The target is a DUF4435 domain-containing protein from Bacteroidota.

Target sequence: MQILPECYGDTALIEMLEYKNPYHLYSISRVLTTLSDKRRKSQTLIGIIDNDKRKPEIYNEYIKEFETENMIRKKHPDRNHYLFILNPALEKFLFGAAEQADVDPAKYGFNNIEHLKKTCKNKNVQKNQNFKQFVNAIKQKKKSSCVKTLKNWLNELLGDDY

Starting minibinder: NQEDYRQLKRWLPITRRKIRKHGFTDLIPEAAAVQRLLDAGQVEEARRRFLPLAREVIARRQAQQ

Backbone model:
């Protein structure tokens, strides 16, 4: 248990990027509650959350380490814990990644962010062929700085075992 | 930048106390340098140097387990 995505779409993305065993926590509050457990202070933990929702008080203990247009990385200064914050949310992150990779979301049935949002909220998103083909198209182009940054941050913090 | 300043004012003293408490005396000069940057209003540079310092303190405490 090292990668703690808040939603189904984030979890599916992490799995498609070939990181194993993301532990889906279903809400920002549960992500940050898990990150507040003092027994886990030394364990490398990475919460993945959206930026467009209210956050618990412990969020204010995290310090911005890096910021890009689509993602913010924060570190807790007293725990081996990190937050990757998708700005403003996963769907905008993926549309930005698609733009960078010259991938048209409409070819995969995502005519706007709301169509992608509906798909990402479905518990079966990891089996959705349109979603899988969309993310794979972005991934194969290797031109998305959003996806490259996400992978670089994960690899840095998780080490070679991933 | 007001956010970065507030965070550093909160966490730098805590980190410095842990450096002293655990005997990481070789880290004292870097902690003092971060403090001087913060006092001089160089908040972004203070933040950039603080985060590796905090990470090192965490790593050393973890190695003591």
């Amino acid at each position: 248990m090292q990668i703690l995505p808040e939603c189904y779409g984030d979890t599916a993305l992490i799995e498609m990027l070939e990181y194993k065993n993301p532990y889906h926590l279903y809400s920002i509050s549960r992500v940050l509650t898990t990150l507040s457990d003092k027994r886990r202070k030394s364990q490398t933990l990475i919460g993945i959350i959206d930026n467009d929702k209210r956050k618990p008080e412990i969020y204010n203990e995290y310090i911005k380490e890096f910021e890009t247009e689509n993602m913010i990385r924060k570190k807790h200064p007293d725990r081996n814990h990190y937050l990757f914050i998708l700005n403003p949310a996963l769907e905008k992150f993926l549309f930005g990644a698609a733009e960078q990779a010259d991938v048209d979301p409409a070819k995969y049935g995502f005519n706007n962010i709301e169509h992608l949002k509906k798909t990402c909220k479905n518990k079966n998103v990891q089996k959705n062929q349109n979603f899988k083909q969309f993310v794979n198209a972005i991934k194969q182009k290797k031109k998305s700085s959003c996806v490259k940054t996400l992978k670089n941050w994960l690899n840095e913090l998780l080490g070679d075992d991933y | 930048n007001q956010e970065d300043y507030r965070q550093l004012k909160r966490w730098l003293p805590i980190t410095r106390r842990k450096i002293r408490k655990h005997g990481f005396t070789d880290l004292i000069p870097e902690a003092a340098a971060v403090q001087r940057l913060l006092d001089a209003g160089q908040v972004e540079e203070a933040r950039r140097r603080f985060l590796p310092l905090a990470r090192e303190v965490i790593a050393r405490r973890q190695a003591q387990q």

All structures and binding changes described here are computed predictions, not experimental observations.

Q: I'm deciding whether to order the binder's Asp4→Glu mutant. Does it bind better or worse than the starting design?

A: Better, by prediction. Asp4, on the binder's first helix, has no lasting contact with the target. Glutamate carries the same charge one carbon farther out and forms a salt bridge with target Lys64. That seems to outweigh the loss of a hydrogen bond from binder Trp11 to the backbone of target Glu61. This mutant becomes the working design.

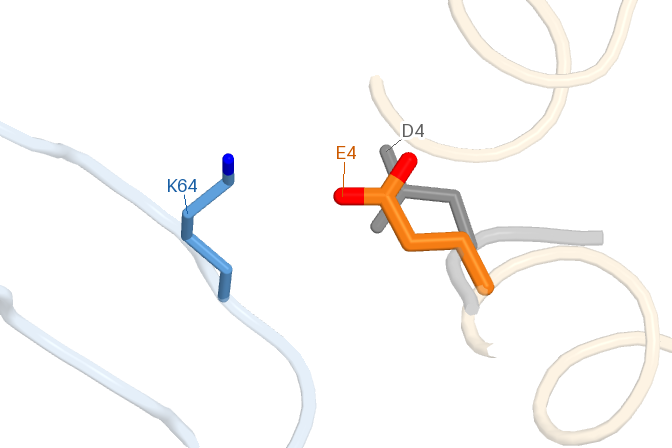
Asp4→Glu beside target Lys64, with the old side chain gray, the new one orange and the target's residues blue. Only one of the repeated predictions is pictured each time, with dashes for its possible hydrogen bonds; only those that persist from model to model count as bonds in the text.

Q: Does Pro52→Ala + Ile58→Phe improve complementarity at the interface?

A: Yes, predicted binding improves, and both changes are kept. Position 52, on the binder's third helix, engages the target neither before nor after. Ile58 rests against target Asp78 and Arg79, and the larger phenylalanine ring also reaches target loop residues Lys41, Ser42 and Asn80. Elsewhere, binder Trp11 regains its hydrogen bond, while binder Arg10 loses its salt bridge to target Glu61. Broader packing could help, as could removing a proline from a helix, and this mutant cannot separate the two.

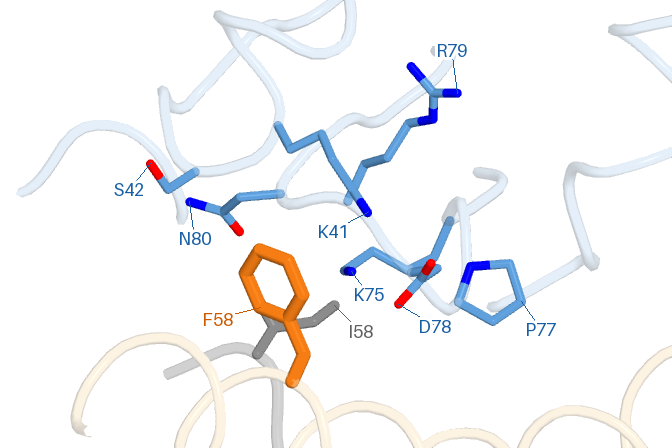
Ile58→Phe among target Lys41, Ser42, Asp78, Arg79 and Asn80.

Q: How's binding affected by Phe58→Glu?

A: Very negatively, in the prediction. Of the ring's target partners, glutamate keeps only Asp78, which is also negative. Lost packing and charge repulsion probably both contribute, so Phe58 stays.

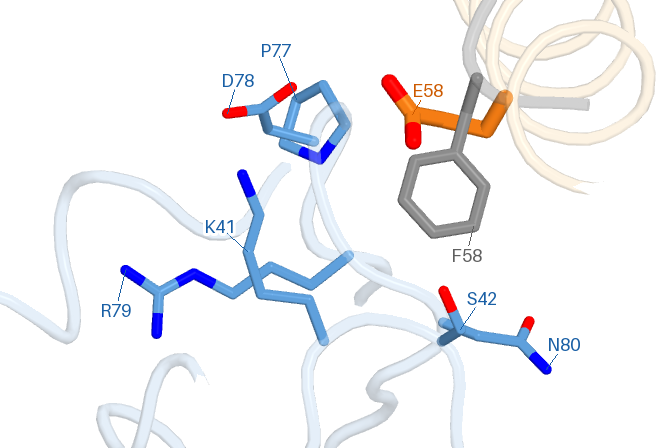
Phe58→Glu with target Ser42, Asp78, Arg79 and their neighbors.

Q: What would you expect Gln2→Arg to do to binding strength, if anything?

A: Probably nothing, as the prediction is about level. Neither side chain finds a steady target partner from the tip of the binder's first helix. The working design keeps Gln2.

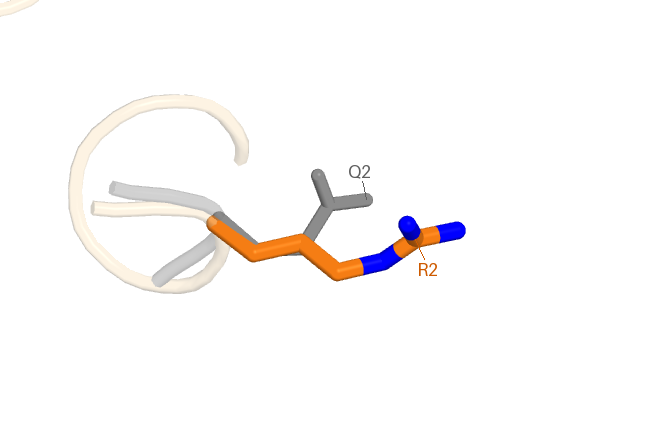
Gln2→Arg, with no target residue near enough to draw.

Q: Does Gln7→Leu + Leu8→Ser + Arg55→Ser bind better or worse than the working design?

A: Far worse, as modelled, and it is dropped. Binder Gln7 hydrogen-bonds to the backbone of target Asn60 and Tyr62 and lies against target Ile63, while leucine does neither. Ser8 gives up Leu8's light touch on that isoleucine. Binder Arg55 has a salt bridge to target Glu65 and a hydrogen bond to target Tyr82, whereas serine only grazes target Lys75. The binder's Glu4 salt bridge and Trp11 hydrogen bond vanish too. No single change can take the blame.

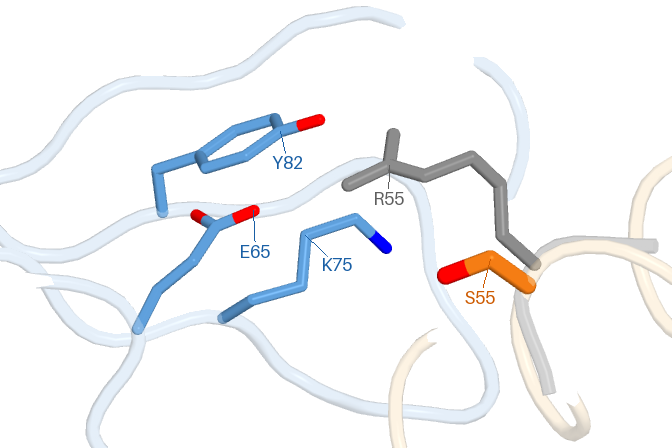
Arg55→Ser with target Glu65, Lys75 and Tyr82.

Q: Does Arg55→Gln give a better fit to the target?

A: No, predicted binding is essentially unchanged. Glutamine loses arginine's links to target Glu65 and Tyr82, but hydrogen-bonds to target Lys75, where arginine brings two positive charges together. The gain and loss plausibly cancel. Arg55 stays, though its salt bridge looks dispensable.

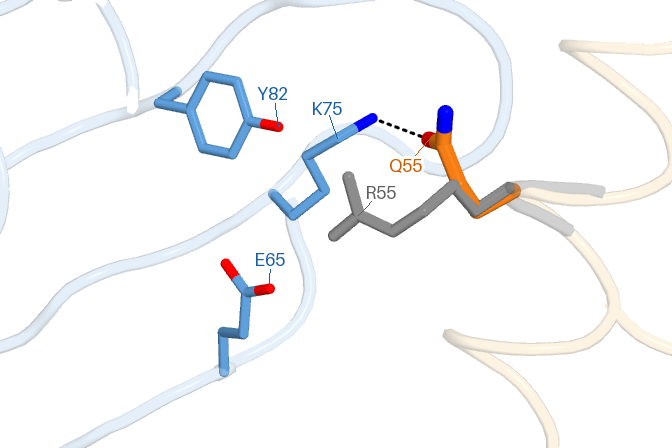
Arg55→Gln with target Glu65, Lys75 and Tyr82.

Q: How does binding respond to Glu3→Tyr + Phe50→Tyr + Gln62→Leu?

A: Hardly at all, by prediction. Binder Tyr3 turns a faint contact with target Asn60 into packing and a hydrogen bond. Tyr50 keeps an aromatic ring against target Ile63 and Pro77, and Leu62 meets target Ser42 as glutamine does, although binder Phe58 loses touch with that serine. With no net gain, none of the changes is kept.

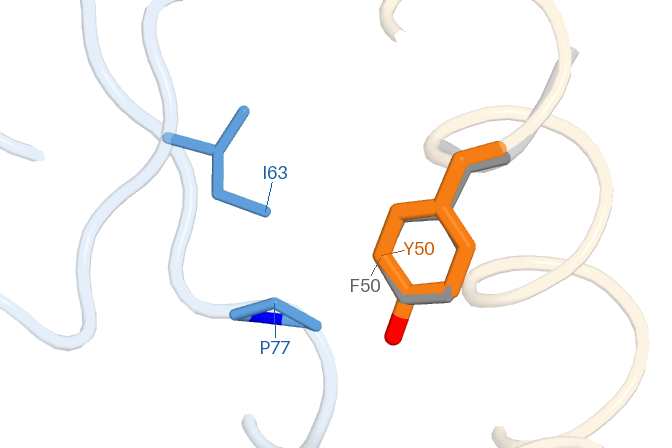
Phe50→Tyr beside target Ile63 and Pro77.

Q: What should I expect from Phe50→Ser + Leu51→Met + Phe58→Trp?

A: Much weaker predicted binding, so the working design stands. The mutant cannot be placed reliably on the target, leaving its contacts unknown. Beforehand, binder Phe50 covers target Ile63 and Pro77, and binder Leu51 sits against target Ile63, Glu65 and Lys75. Removing one ring, enlarging another and adding a flexible methionine may disrupt the third helix's packing face.

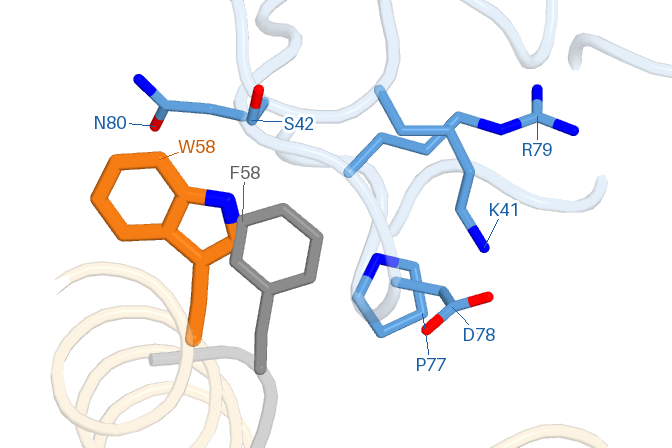
Phe58→Trp with target Ser42, Asp78, Arg79 and their neighbors.

Q: If I order Val34→Ile + Glu44→Asp + Arg48→Ile, do I get a better or worse binder?

A: A better one, according to the prediction, and all three changes join the working design. Position 34 is on the binder's second helix, and positions 44 and 48 are on its third. None holds a contact with the target before or after, so the contacts do not explain the gain.

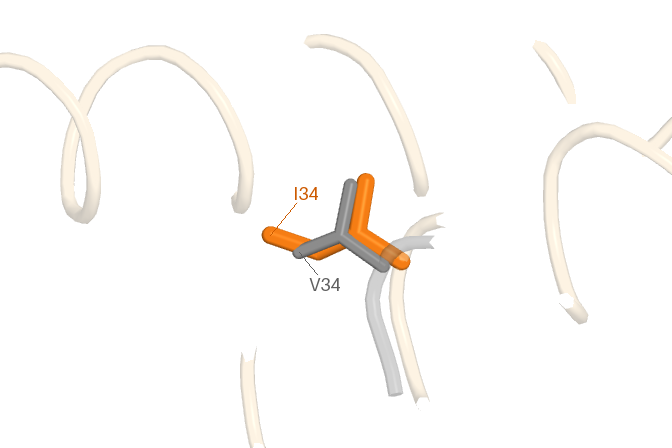
Val34→Ile, with no target residue close enough to show.

Q: Does Glu4→Leu + Ala54→Val + Gln62→His make the surfaces more complementary?

A: No, computed binding falls sharply, and the mutant is set aside. Binder Leu4 cannot form the salt bridge to target Lys64 and only brushes target Ile63. Val54 keeps alanine's contact with target Pro77 and adds target Lys75, while His62 loses a slight touch on target Ser42. Binder Trp11 also loses its hydrogen bond and its contact with target Ile63. The missing charge pair may matter, or valine's bulk may shift the helices on the target.

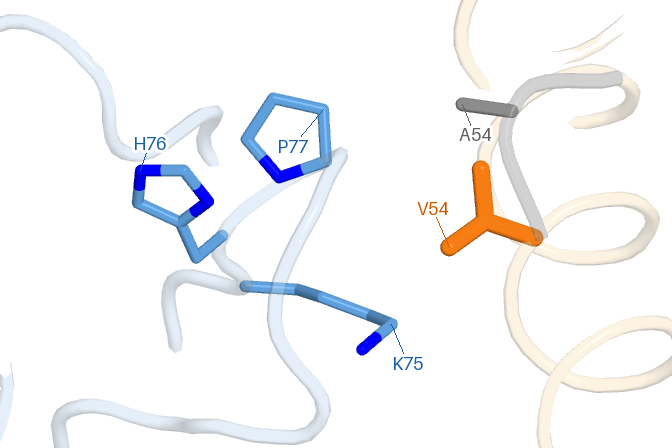
Ala54→Val with target Lys75, His76 and Pro77.

Q: How's binding affected by Leu51→Ala + Gln62→Ile?

A: Negatively, with a large predicted drop, so neither change is kept. Binder Leu51 spans target strand residues Ile63, Glu65 and Lys75, but alanine only skims target Lys64 and Glu65. Binder Arg47 comes off target Ile63 as well. Binder Ile62 settles against target Ser42 as Phe58 loses that contact. A hollow left by the leucine is a plausible cause, though that change is not tested alone.

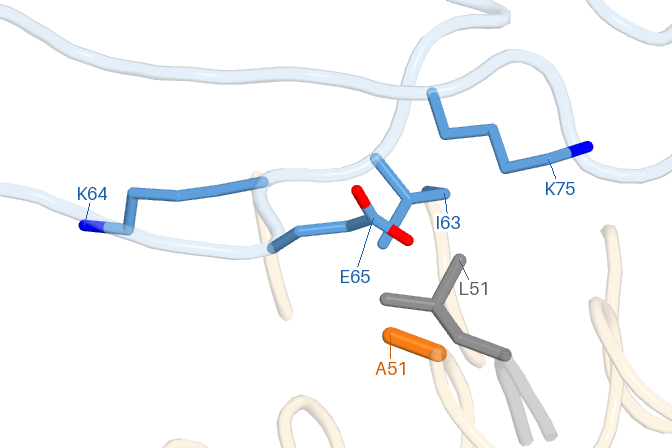
Leu51→Ala with target Ile63, Lys64, Glu65 and Lys75.

Q: What, if anything, would Arg55→Asp do to binding strength?

A: It is predicted to weaken it greatly, and Arg55 stays. No trustworthy bound arrangement emerges, so the reason must be inferred. Glutamine does without arginine's bonds to target Glu65 and Tyr82, so their loss is unlikely to be the whole story. Aspartate would add a negative charge near target Glu65, and may be too short to make glutamine's hydrogen bond to target Lys75.

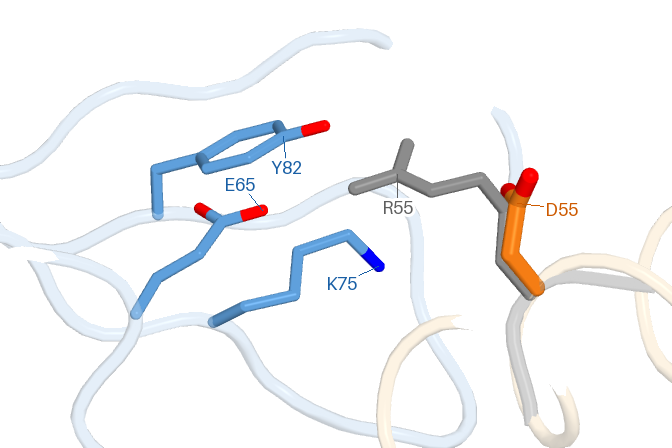
Arg55→Asp laid onto the working design's pose, with target Glu65, Lys75 and Tyr82.

Q: Is Ile34→Val + Phe58→Gln + Gln62→Met a better or worse binder than the working design?

A: Worse, as computed, and it is not carried forward. Binder Phe58 now lies across target Ser42, Asp78 and Arg79. Glutamine keeps only the arginine contact and adds a hydrogen bond to target Lys75, which binder Leu51 stops touching. Met62 leans on target Ser42, and position 34 still has no target partner. The new contacts may be poor compensation for the ring, though the return to Val34 could also contribute.

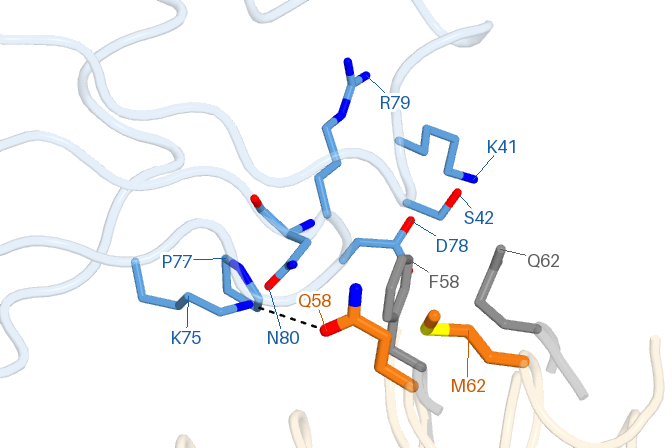
Phe58→Gln + Gln62→Met with target Ser42, Lys75, Asp78 and Arg79.

Q: Does Lys18→Arg + Leu51→Ile improve the match at the interface?

A: No, predicted binding worsens, and both changes are left behind. Arg18, on the binder's first helix, preserves lysine's salt bridge to target Asp78. Ile51 holds on to target Ile63 and Glu65 but misses target Lys75. Isoleucine branches closer to the backbone than leucine, so shape may matter here, although an effect of the arginine cannot be excluded.

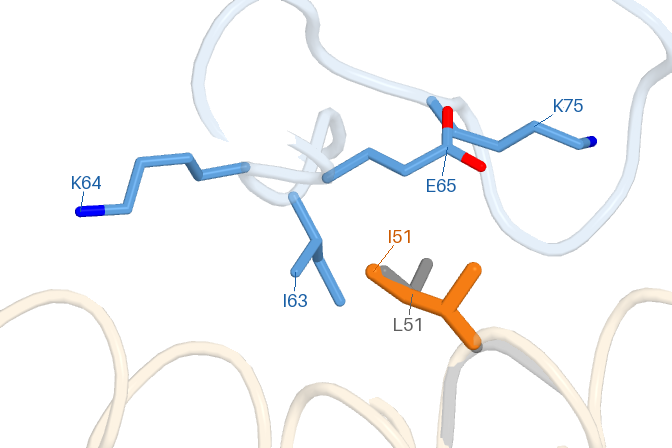
Leu51→Ile with target Ile63, Lys64, Glu65 and Lys75.

Q: What happens to binding with Glu4→Val + Phe50→Lys + Leu51→Ala?

A: It drops steeply in the prediction, and the working design stands. The modelled complex is too uncertain to give new contacts. Valine cannot pair with target Lys64, lysine puts a charge where a ring covers nonpolar target Ile63 and Pro77, and alanine removes most of leucine's packing surface. Any of these could hurt.

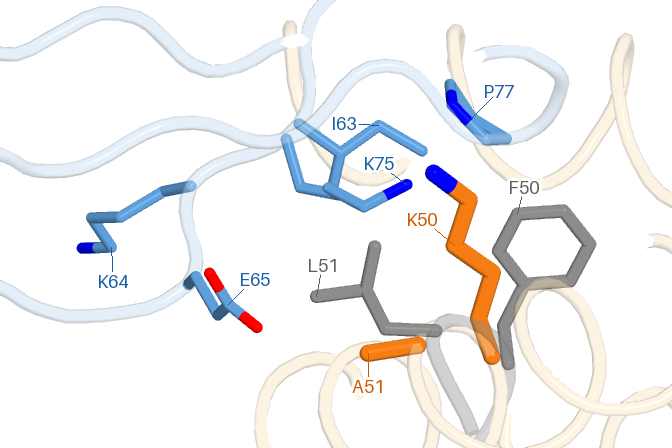
Phe50→Lys + Leu51→Ala laid onto the working design's pose, with target Ile63, Glu65, Lys75 and Pro77.

Q: What would you expect of Trp11→Leu + Phe58→Trp + Arg61→Asp?

A: Much weaker binding is predicted, so the mutant is dropped. Binder Trp11 touches target Glu61, Ile63, His76, Pro77 and Asp78, and donates a hydrogen bond to the target backbone. Leucine retains only the Ile63 contact. Binder Trp58 keeps phenylalanine's partners, and Asp61 loses arginine's glancing contact with target Asp78. The most visible loss is at position 11, but the other changes may share the cost.

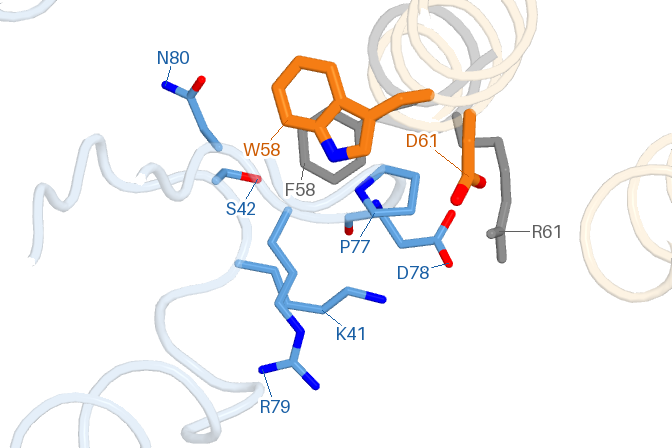
Phe58→Trp + Arg61→Asp with target Ser42, Asp78, Arg79 and their neighbors.

Q: I'm considering Gln2→Arg + Lys21→Ala. Does it bind better or worse?

A: Neither, as it is predicted to be about the same. Both positions are on the binder's first helix and lack a steady target partner with either side chain. Neither change is adopted.

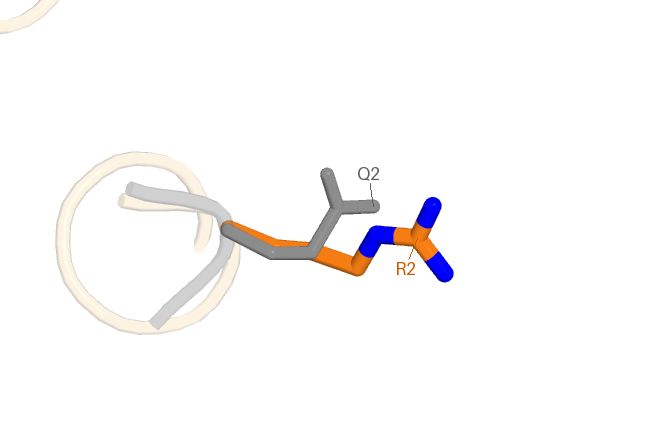
Gln2→Arg, with no target residue within drawing range.

Q: Does Lys21→Ala + Ala31→Gly improve complementarity?

A: No, modelled binding stays about level. Neither binder position engages the target before or after. Glycine can loosen a helix, but no net cost shows when it enters the second helix here. The working design is unchanged.

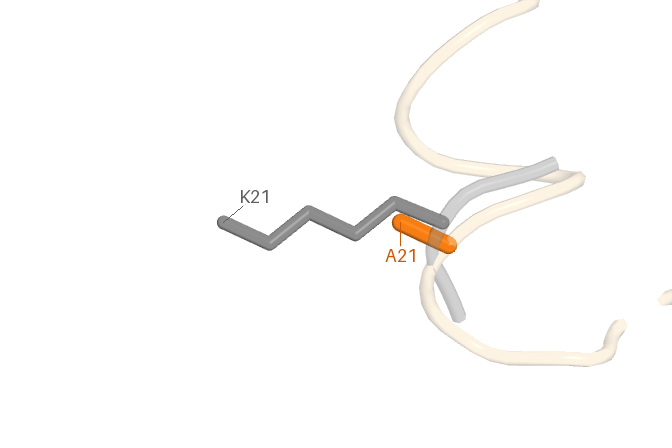
Lys21→Ala, with no target residue near enough to show.

The best design overall carries Asp4→Glu + Val34→Ile + Glu44→Asp + Arg48→Ile + Pro52→Ala + Ile58→Phe. It is predicted to bind far better than the starting design, with a confidently modelled interface.

Final sequence: NQEEYRQLKRWLPITRRKIRKHGFTDLIPEAAAIQRLLDAGQVDEARIRFLALAREVFARRQAQQ

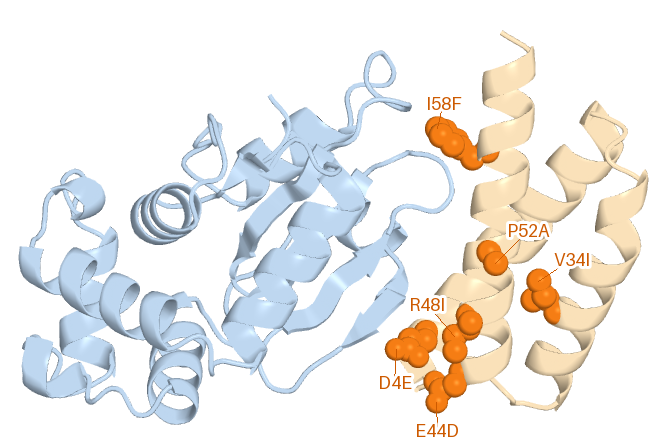
The final complex, with the target pale blue, the binder pale orange and the side chains that differ from the start as orange spheres.

The predictions favor a binder whose first and third helices cover target Ile63 and Pro77 with nonpolar side chains. That means a broad tryptophan at binder position 11, an aromatic ring at 50, leucine at 51 and a small alanine at 54. Phenylalanine at 58 extends the packing to the target loops around Ser42, Asp78 and Arg79. Most of these preferences are inferred from mutants with several changes.

Around that core, the favored design pairs binder Glu4 with target Lys64 and binder Lys18 with target Asp78, while binder Gln7, Trp11 and Arg47 hydrogen-bond to the target backbone. Binder position 55 accepts arginine or neutral glutamine. The binder's Ile34, Asp44 and Ile48 are favored as a group, for reasons the contacts do not reveal.

The clearest things to avoid are aspartate at binder position 55 and glutamate at 58, both near acidic target residues and each enough alone to cut predicted binding sharply. The predictions also disfavor combinations that shrink the binder's Trp11 or Leu51, remove its ring at 50 or 58, or give up the polar contacts of its Glu4 and Gln7.